The target is small ribosomal subunit protein bS16 from Candidatus Woesebacteria.

Target sequence: MVTIRLSRYGSKNSLFYRIVVVEKKRKQGGKPLDVIGFWNPTNDQKELKLDKLKSWVEKGASVTKAVEALVQKK

Starting antibody Fv, numbered sequentially along each chain: VH: QVQLQESGPGLVAPSQSLSITCTVSGFSLTRFIVNWVRQPPGKGLEWLGMIWTDGQTDYNSALKSRLSISKDNSKSQVFLKMNSLHTDDTARYYCARYIFYVLDYWGQGTTLTVSS VL: DIVLTQSPASLSASVGETVTITCRASGNIGTQLAWYQQKQGKSPQLLVYSASSLVDGVPSRFSGSGSGTQYSLKINSLQPEDFGSYYCQHDSDDYVTFGGGTKLEIK

The predicted pose of the binder on its target:
Amino acid sequence: MVTIRLSRYGSKNSLFYRIVVVEKKRKQGGKPLDVIGFWNPTNDQKELKLDKLKSWVEKGASVTKAVEALVQKK
Amino acid sequence: QVQLQESGPGLVAPSQSLSITCTVSGFSLTRFIVNWVRQPPGKGLEWLGMIWTDGQTDYNSALKSRLSISKDNSKSQVFLKMNSLHTDDTARYYCARYIFYVLDYWGQGTTLTVSS
Amino acid sequence: DIVLTQSPASLSASVGETVTITCRASGNIGTQLAWYQQKQGKSPQLLVYSASSLVDGVPSRFSGSGSGTQYSLKINSLQPEDFGSYYCQHDSDDYVTFGGGTKLEIK
């Protein structure tokens, strides 16, 4: 099962996230299938490759509540 | 395949009410915000309002007193109601899906004519 | 509230020409601006999001640019299928606003 979720990026005390596509049962620390964006909550800066998000969802990827909040105003 | 389709009465007399239905497929109304936009003949796009995933609504402030947006998640339908119609409300009415600050899929629109 | 001002309101150009359409925001909106194309009798279609990101399938002759309050849509080497109307759009938290539109006509 493929999931689109936030992945904390960088070192301890980092508030920077990547938006990643992963296999749900894979151990953390493995390489994601794709990196489709980022979110910096400190300044609320967001970037997203919209066509990649749509393509993965069309292939059956699930979207976590955290990612859903980023793309649907929450 | 994501689709939105509007259906409405076509012709309505002034002072009456408009009711338009947007039927969606290929996505869930519990996961996507839907917007309403209209376009008078030969003019630009005018945002009317939106319905959030939780059913809360926001409206164009100039039209808020006459607008009501609701939905039925189980029927995949969004409803636009507008009261006290004027000839100036003659337009093509669209519903559109929201994602990441944009409207990525639009219905084909339905034309409303307000005429005596 | 944010107001978007497009210019020009209309533009005549020949196939093969390069045109630029502008959108000015009444306040700083960063890169949160989209462009839509609407061909005669059709629904709007998203072309550009985040000021400069092209939707898949949009020809590379289209380019968006700008940040802050000034934005442009450039169309290199116009093709017959590019004629129609163009709208910029910004999403605020509780409302969406469109520019007034630019009608691009064949000369």
């Amino acid at each position: 099962m493929v999931t689109i979720r936030l992945s904390r990026y960088g070192s301890k005390n980092s508030l920077f996230y990547r938006i990643v596509v992963v296999e749900k049962k894979r151990k953390q620390g493995g390489k994601p299938l794709d990196v489709i964006g980022f979110w910096n909550p400190t300044n609320d800066q967001k970037e997203l490759k919209l066509d990649k998000l749509k393509s993965w969802v069309e292939k059956g990827a699930s979207v976590t509540k955290a990612v859903e909040a980023l793309v649907q105003k929450k | 395949q994501v689709q939105l389709q509007e259906s409405g009465p076509g012709l309505v007399a002034p002072s009456q009410s408009l009711s338009i239905t947007c039927t969606v497929s290929g996505f869930s109304l519990t996961r996507f915000i839907v917007n309403w936009v209209r376009q008078p003949p030969g003019k630009g796009l005018e945002w009317l309002g939106m319905i959030w995933t939780d059913g809360q609504t926001d409206y164009n402030s100039a039209l808020k007193s006459r607008l009501s947006i609701s939905k039925d998640n189980s029927k995949s339908q969004v409803f636009l109601k507008m009261n006290s119609l004027h000839t100036d409300d003659t337009a093509r009415y669209y519903c559109a899906r929201y994602i990441f600050y944009v409207l990525d899929y639009w219905g084909q629109g339905t034309t409303l004519t307000v005429s005596s | 509230d944010i107001v978007l001002t497009q210019s020009p309101a209309s533009l005549s150009a020949s196939v093969g020409e390069t045109v630029t359409i502008t959108c000015r925001a009444s306040g700083n909106i960063g890169t949160q601006l989209a462009w839509y194309q609407q061909k005669q009798g059709k629904s709007p279609q998203l072309l550009v999001y985040s000021a400069s990101s092209l939707v898949d399938g949009v020809p590379s002759r289209f380019s968006g640019s700008g940040s802050g309050t000034q934005y442009s849509l450039k169309i290199n080497s116009l093709q017959p299928e590019d004629f129609g109307s163009y709208y910029c759009q910004h999403d605020s938290d509780d409302y969406v606003t469109f520019g007034g539109g630019t009608k691009l006509e064949i000369k």

All structures and binding effects here are computed, and would take experiments to confirm.

What happens with heavy-chain I33N? This CDR-H1 isoleucine lies against target Q72 and K73, and makes a backbone hydrogen bond to Q72. The mutant comes out far behind in the prediction, with no reliable placement on the target. Losing nonpolar contact may matter in this setting, though the cause is uncertain.

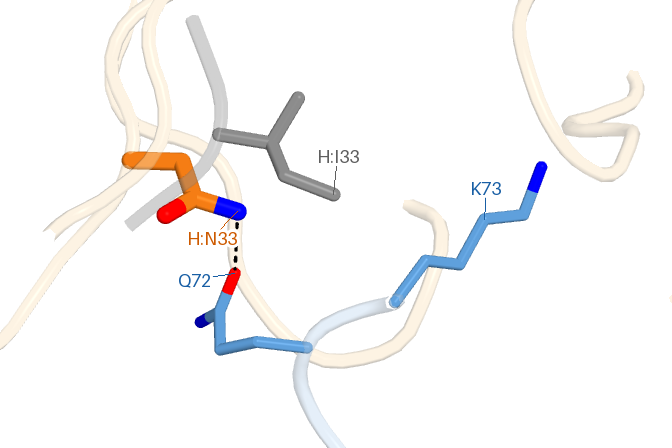
Heavy-chain I33N beside target Q72 and K73, with the old side chain gray, the new one orange and target residues blue. Throughout, dashed lines are the polar contacts of just the one model drawn; the discussion ignores those that don't recur across predictions.

How does heavy-chain R31Y + light-chain D91E fare? R31 forms a salt bridge with target E68, and D91, in CDR-L3, with target K73. The prediction puts the pair far behind, and its binding geometry is unresolved. Tyrosine gives up a charge and glutamate repositions one, so either could be responsible.

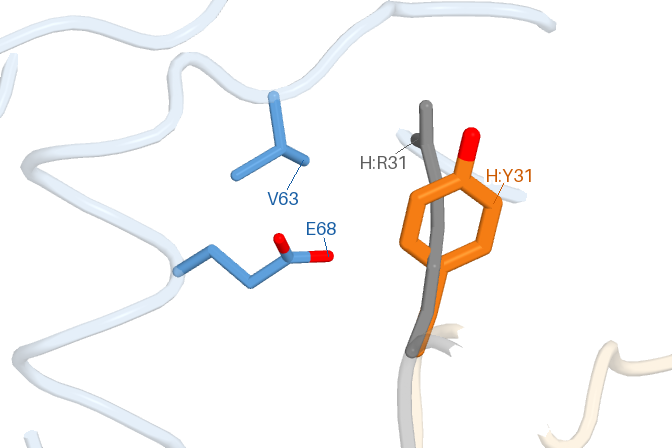
Heavy-chain R31Y near target V63 and E68, with the mutant overlaid on the earlier design's pose.

What about heavy-chain R31K + light-chain Y95S? The arginine pairs with target E68, while the CDR-L3 tyrosine has no lasting contact. This mutant comes out ahead in the prediction and becomes the parent sequence. Lysine keeps the salt bridge, and serine just grazes target K73. Preserving the charge probably helps, but neither mutation can claim the gain alone.

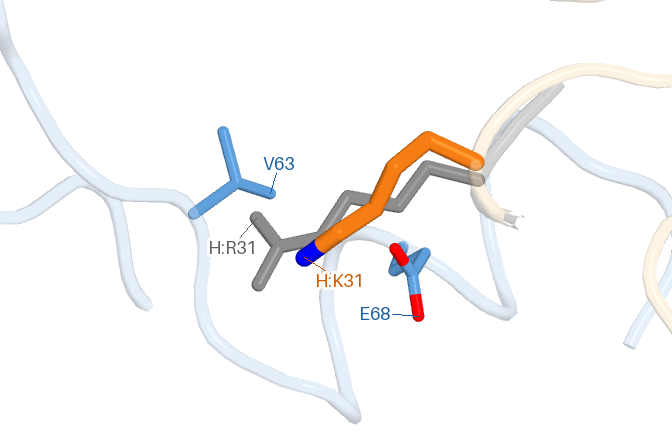
Heavy-chain R31K near target V63 and E68.

Where does heavy-chain K31L + light-chain D56Y land? K31 bridges to target E68, and D56, in CDR-L2, hydrogen-bonds to target D51 through backbone despite their like charges. It lands far behind in the prediction, without a dependable pose. Leucine cannot pair with E68, although the bulky tyrosine might also interfere.

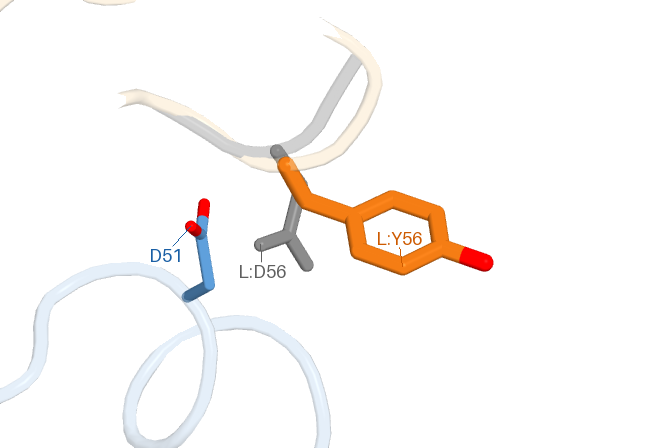
Light-chain D56Y beside target D51.

What does heavy-chain Y105T do? This CDR-H3 tyrosine rests against target K54. The mutant falls far behind in the prediction. Threonine makes no stable contact, and the bridge from heavy-chain K31 to target E68 disappears too. The large ring may help set the angle of the whole interface.

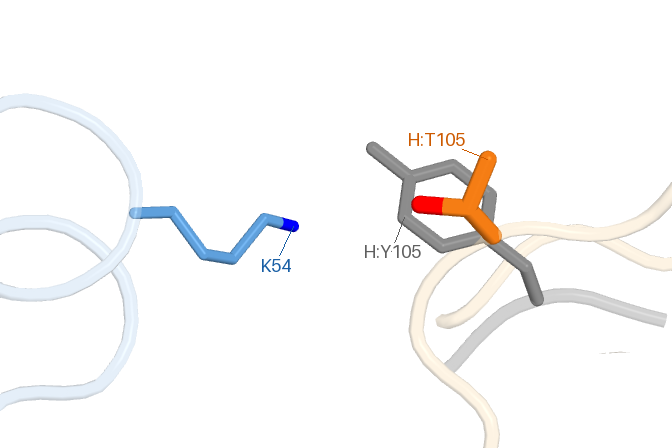
Heavy-chain Y105T near target K54.

And heavy-chain K31R + F32Y + I33G? In the parent sequence, K31 pairs with target E68, F32 brushes target Q72, and I33 contacts both Q72 and K73. The prediction has it about level, so the parent sequence stays. Arginine keeps the salt bridge, tyrosine skims target V57 and Q72, and glycine retains the backbone hydrogen bond. Heavy-chain T53 now meets Q72, perhaps compensating for the missing isoleucine.

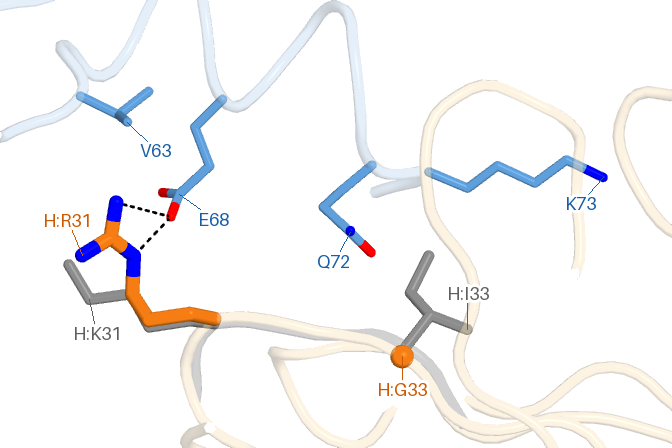
Heavy-chain K31R and I33G with target V63, E68, Q72 and K73.

How does heavy-chain W52Y compare? The CDR-H2 tryptophan lies against the target's final lysines, K73 and K74. Tyrosine comes out ahead in the prediction and joins the parent sequence. It touches the same lysines, so the contacts leave the gain unexplained. A smaller, more polar ring may suit their charged tips.

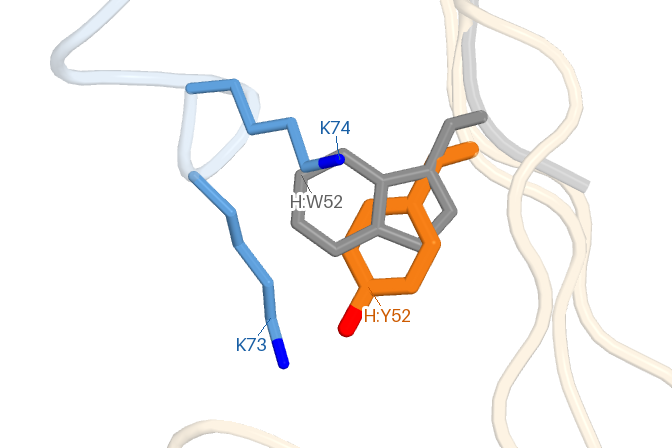
Heavy-chain W52Y against target K73 and K74.

What follows from light-chain D56R? The aspartate sits against target D51, acid beside acid. The mutant comes out roughly even in the prediction and is not kept. Arginine preserves the backbone hydrogen bond and removes the like-charge pairing, but forms no salt bridge. Heavy-chain Y105 also loses contact with target K54, possibly cancelling any benefit.

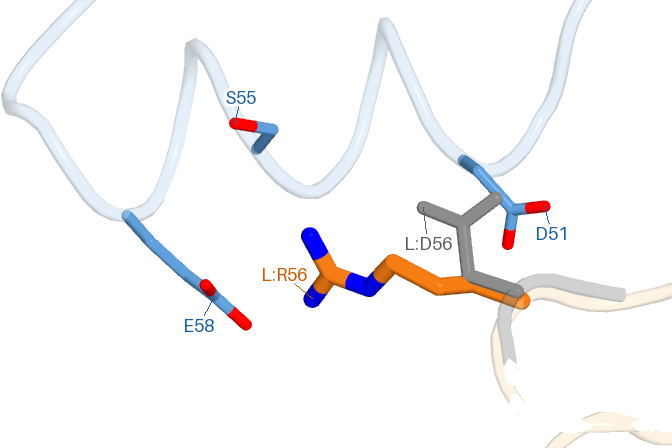
Light-chain D56R near target D51, S55 and E58.

What of heavy-chain F32L + light-chain V55A? F32 now rests on target Q72, while V55, in CDR-L2, only grazes target D51. Together they come out far behind in the prediction, with no trustworthy pose. Both side chains shrink, which could loosen the support for their loops.

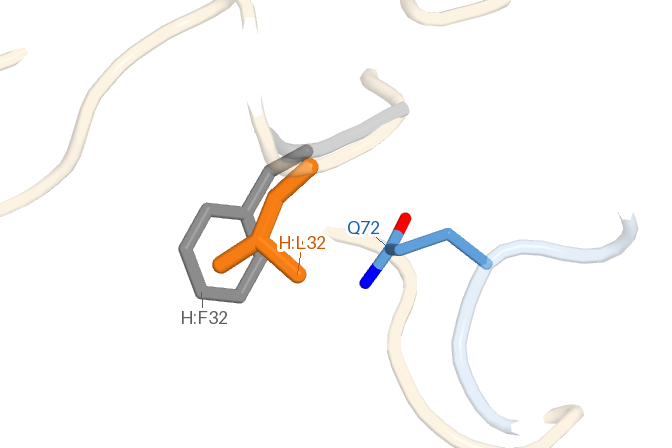
Heavy-chain F32L beside target Q72, with the mutant overlaid on the earlier design's pose.

How about heavy-chain Y52D + light-chain Y49T + light-chain D56E? Y52 lies along target K73 and K74, and D56 adjoins target D51. Y49, a framework residue, covers target L50 and hydrogen-bonds to its backbone. In the prediction this mutant trails far behind, and its placement is uncertain. Removing both rings plausibly costs more than an acid near the lysines could repay.

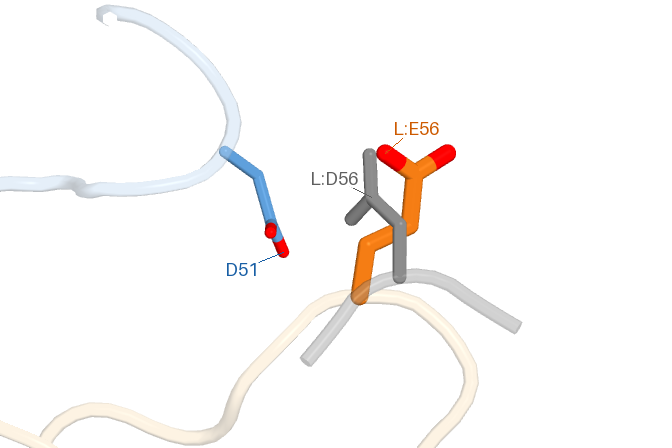
Light-chain D56E beside target D51.

What comes of light-chain Y49V + D91A? The tyrosine holds target L50, and the aspartate pairs with target K73. The mutant ends up far behind in the prediction. Valine scarcely reaches L50, alanine has no lasting partner, and K73 also slips from heavy-chain I33 and Y98 and light-chain S92. This suggests that D91 positions the lysine for its neighbors, though the tyrosine's loss may contribute.

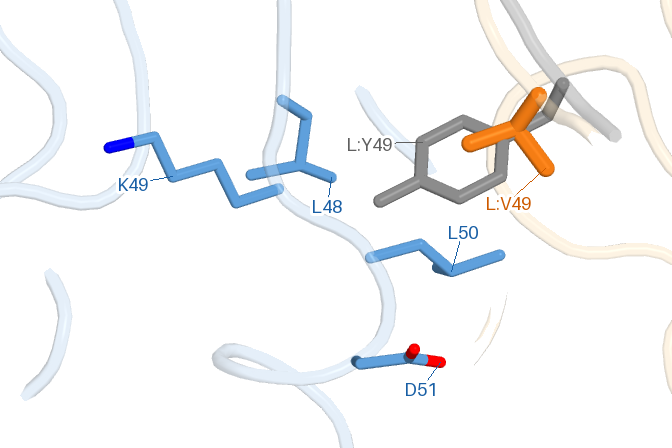
Light-chain Y49V near target L48, K49, L50 and D51.

Where does heavy-chain D54N leave things? This CDR-H2 aspartate forms a salt bridge with target K74. The prediction comes out essentially level, and the parent sequence stands. Asparagine makes no persistent contact, so the bridge seems dispensable, perhaps because a terminal lysine is mobile and well solvated.

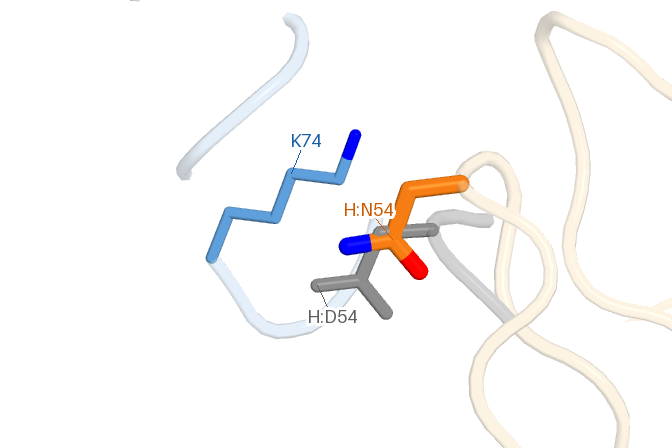
Heavy-chain D54N near target K74.

What happens with heavy-chain I33N + heavy-chain F100W + light-chain V55I? I33 contacts target Q72 and K73, and V55 brushes target D51. F100, in CDR-H3, spans target strand residues K46, E47 and L48, and bonds backbone to backbone with target V71. The mutant comes out ahead in the prediction, and all three mutations enter the parent sequence.

Tryptophan keeps those contacts and also reaches target L70. Asparagine lets go of K73 but adds a hydrogen bond to the Q72 backbone, and isoleucine grazes target L50 as well as D51. Fuller hydrophobic packing may help, but the credit cannot be divided. Since I33N alone fell far behind earlier, its effect appears to depend on the surrounding sequence.

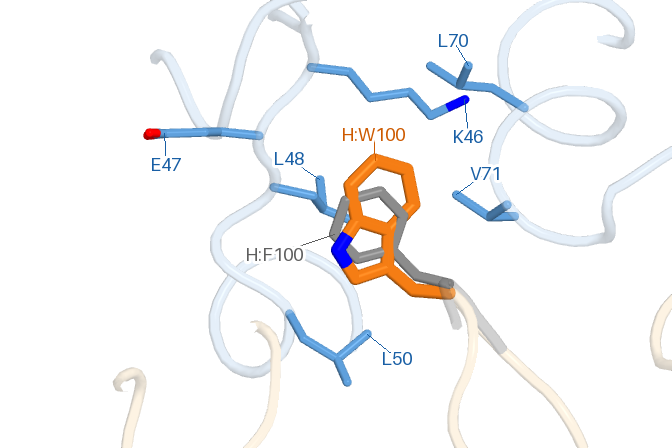
Heavy-chain F100W among target K46, E47, L48, L50, L70 and V71.

How does light-chain D93P + D94N do? In CDR-L3, D93 makes a backbone hydrogen bond with target K73, and D94 has no regular partner. The pair comes out about even in the prediction and is set aside. Proline retains the bond and asparagine lightly touches K73, suggesting that these acidic side chains add little.

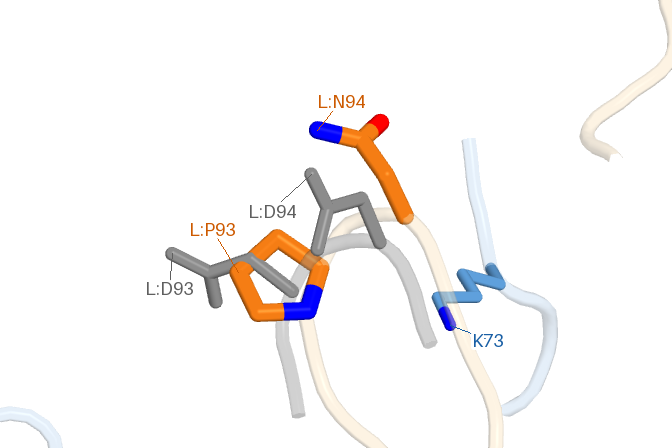
Light-chain D93P and D94N near target K73.

And heavy-chain W100M + light-chain L54K + light-chain S92W? W100 spans the target strand, L70 and V71, L54 skims target D51, and S92 has a backbone hydrogen bond to target K73. The prediction places this mutant far behind.

Methionine misses L70, lysine still only skims D51, tryptophan fails to engage K73, and heavy-chain Y101 loses its hold on target K46. Heavy-chain D104 gains packing against target K54, and light-chain D91 a backbone hydrogen bond to K73, but these apparently fall short. Losing the ring or crowding CDR-L3 could each explain the drop.

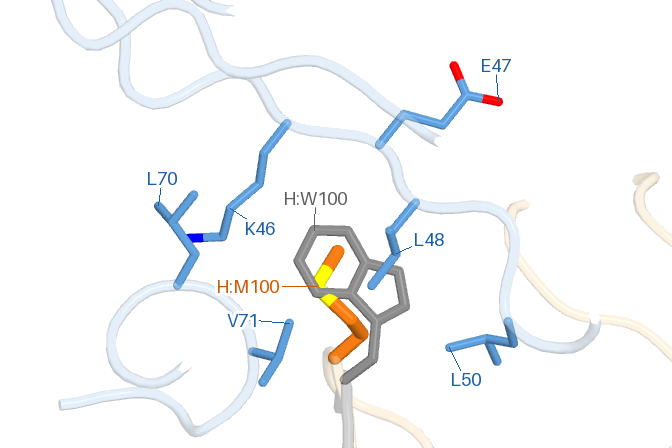
Heavy-chain W100M among target K46, E47, L48, L50, L70 and V71.

What does light-chain D93P do alone? The aspartate's link to target K73 is again through backbone. The mutant comes out level in the prediction, leaving the parent sequence unchanged. Proline now merely brushes K73, while heavy-chain M50 moves against it and light-chain S95 gains a backbone hydrogen bond to it. Neighbors seem able to stand in.

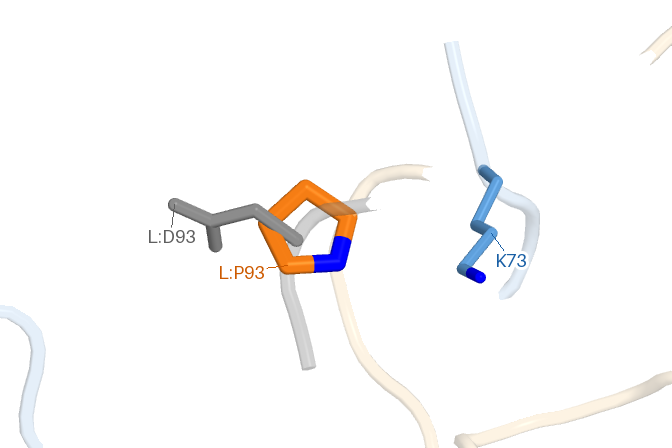
Light-chain D93P near target K73.

What about heavy-chain I99F? This CDR-H3 isoleucine nestles against target L50, L53 and V71. Phenylalanine comes out far behind in the prediction, and no convincing pose emerges. Its rigid ring is probably too large for this hydrophobic patch.

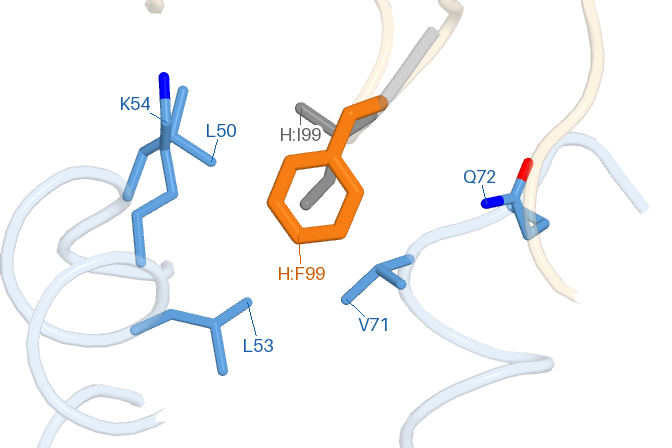
Heavy-chain I99F near target L50, L53, K54, V71 and Q72.

The best design carries heavy-chain R31K + I33N + W52Y + F100W and light-chain V55I + Y95S. It comes out far ahead of the start in the prediction, with a confidently modelled interface.

Final sequence: VH: QVQLQESGPGLVAPSQSLSITCTVSGFSLTKFNVNWVRQPPGKGLEWLGMIYTDGQTDYNSALKSRLSISKDNSKSQVFLKMNSLHTDDTARYYCARYIWYVLDYWGQGTTLTVSS VL: DIVLTQSPASLSASVGETVTITCRASGNIGTQLAWYQQKQGKSPQLLVYSASSLIDGVPSRFSGSGSGTQYSLKINSLQPEDFGSYYCQHDSDDSVTFGGGTKLEIK

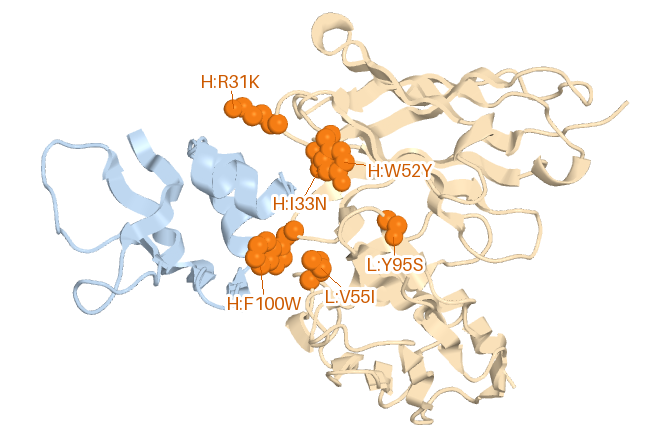
The final complex, with the target pale blue, the binder pale orange and side chains that differ from the start as orange spheres.

So what does this target want? The predictions favor a heavy-chain CDR-H3 fitted to its hydrophobic surface: isoleucine at 99 against target L50, L53 and V71, a large aromatic at 100 reaching from the strand toward L70, and tyrosine at 105 against K54. Heavy-chain Y101 hydrogen-bonds to target K46 and D104 pairs with K54, though neither was varied.

Around that center, they favor a positive charge at heavy-chain 31 facing target E68, backbone hydrogen bonding from heavy-chain 33 and 98 to Q72, and tyrosine at heavy-chain 52 along the terminal lysines. With less certainty, because they changed only in combinations, the predictions favor an aromatic at heavy-chain 32, light-chain Y49 over target L50 and light-chain D91 paired with target K73.

The acids at heavy-chain 54 and light-chain 56, 93 and 94 look replaceable. The predictions argue against enlarging heavy-chain 99, trimming the interface's aromatic rings to small side chains, neutralizing heavy-chain 31, or assuming that I33N will behave the same way in every sequence.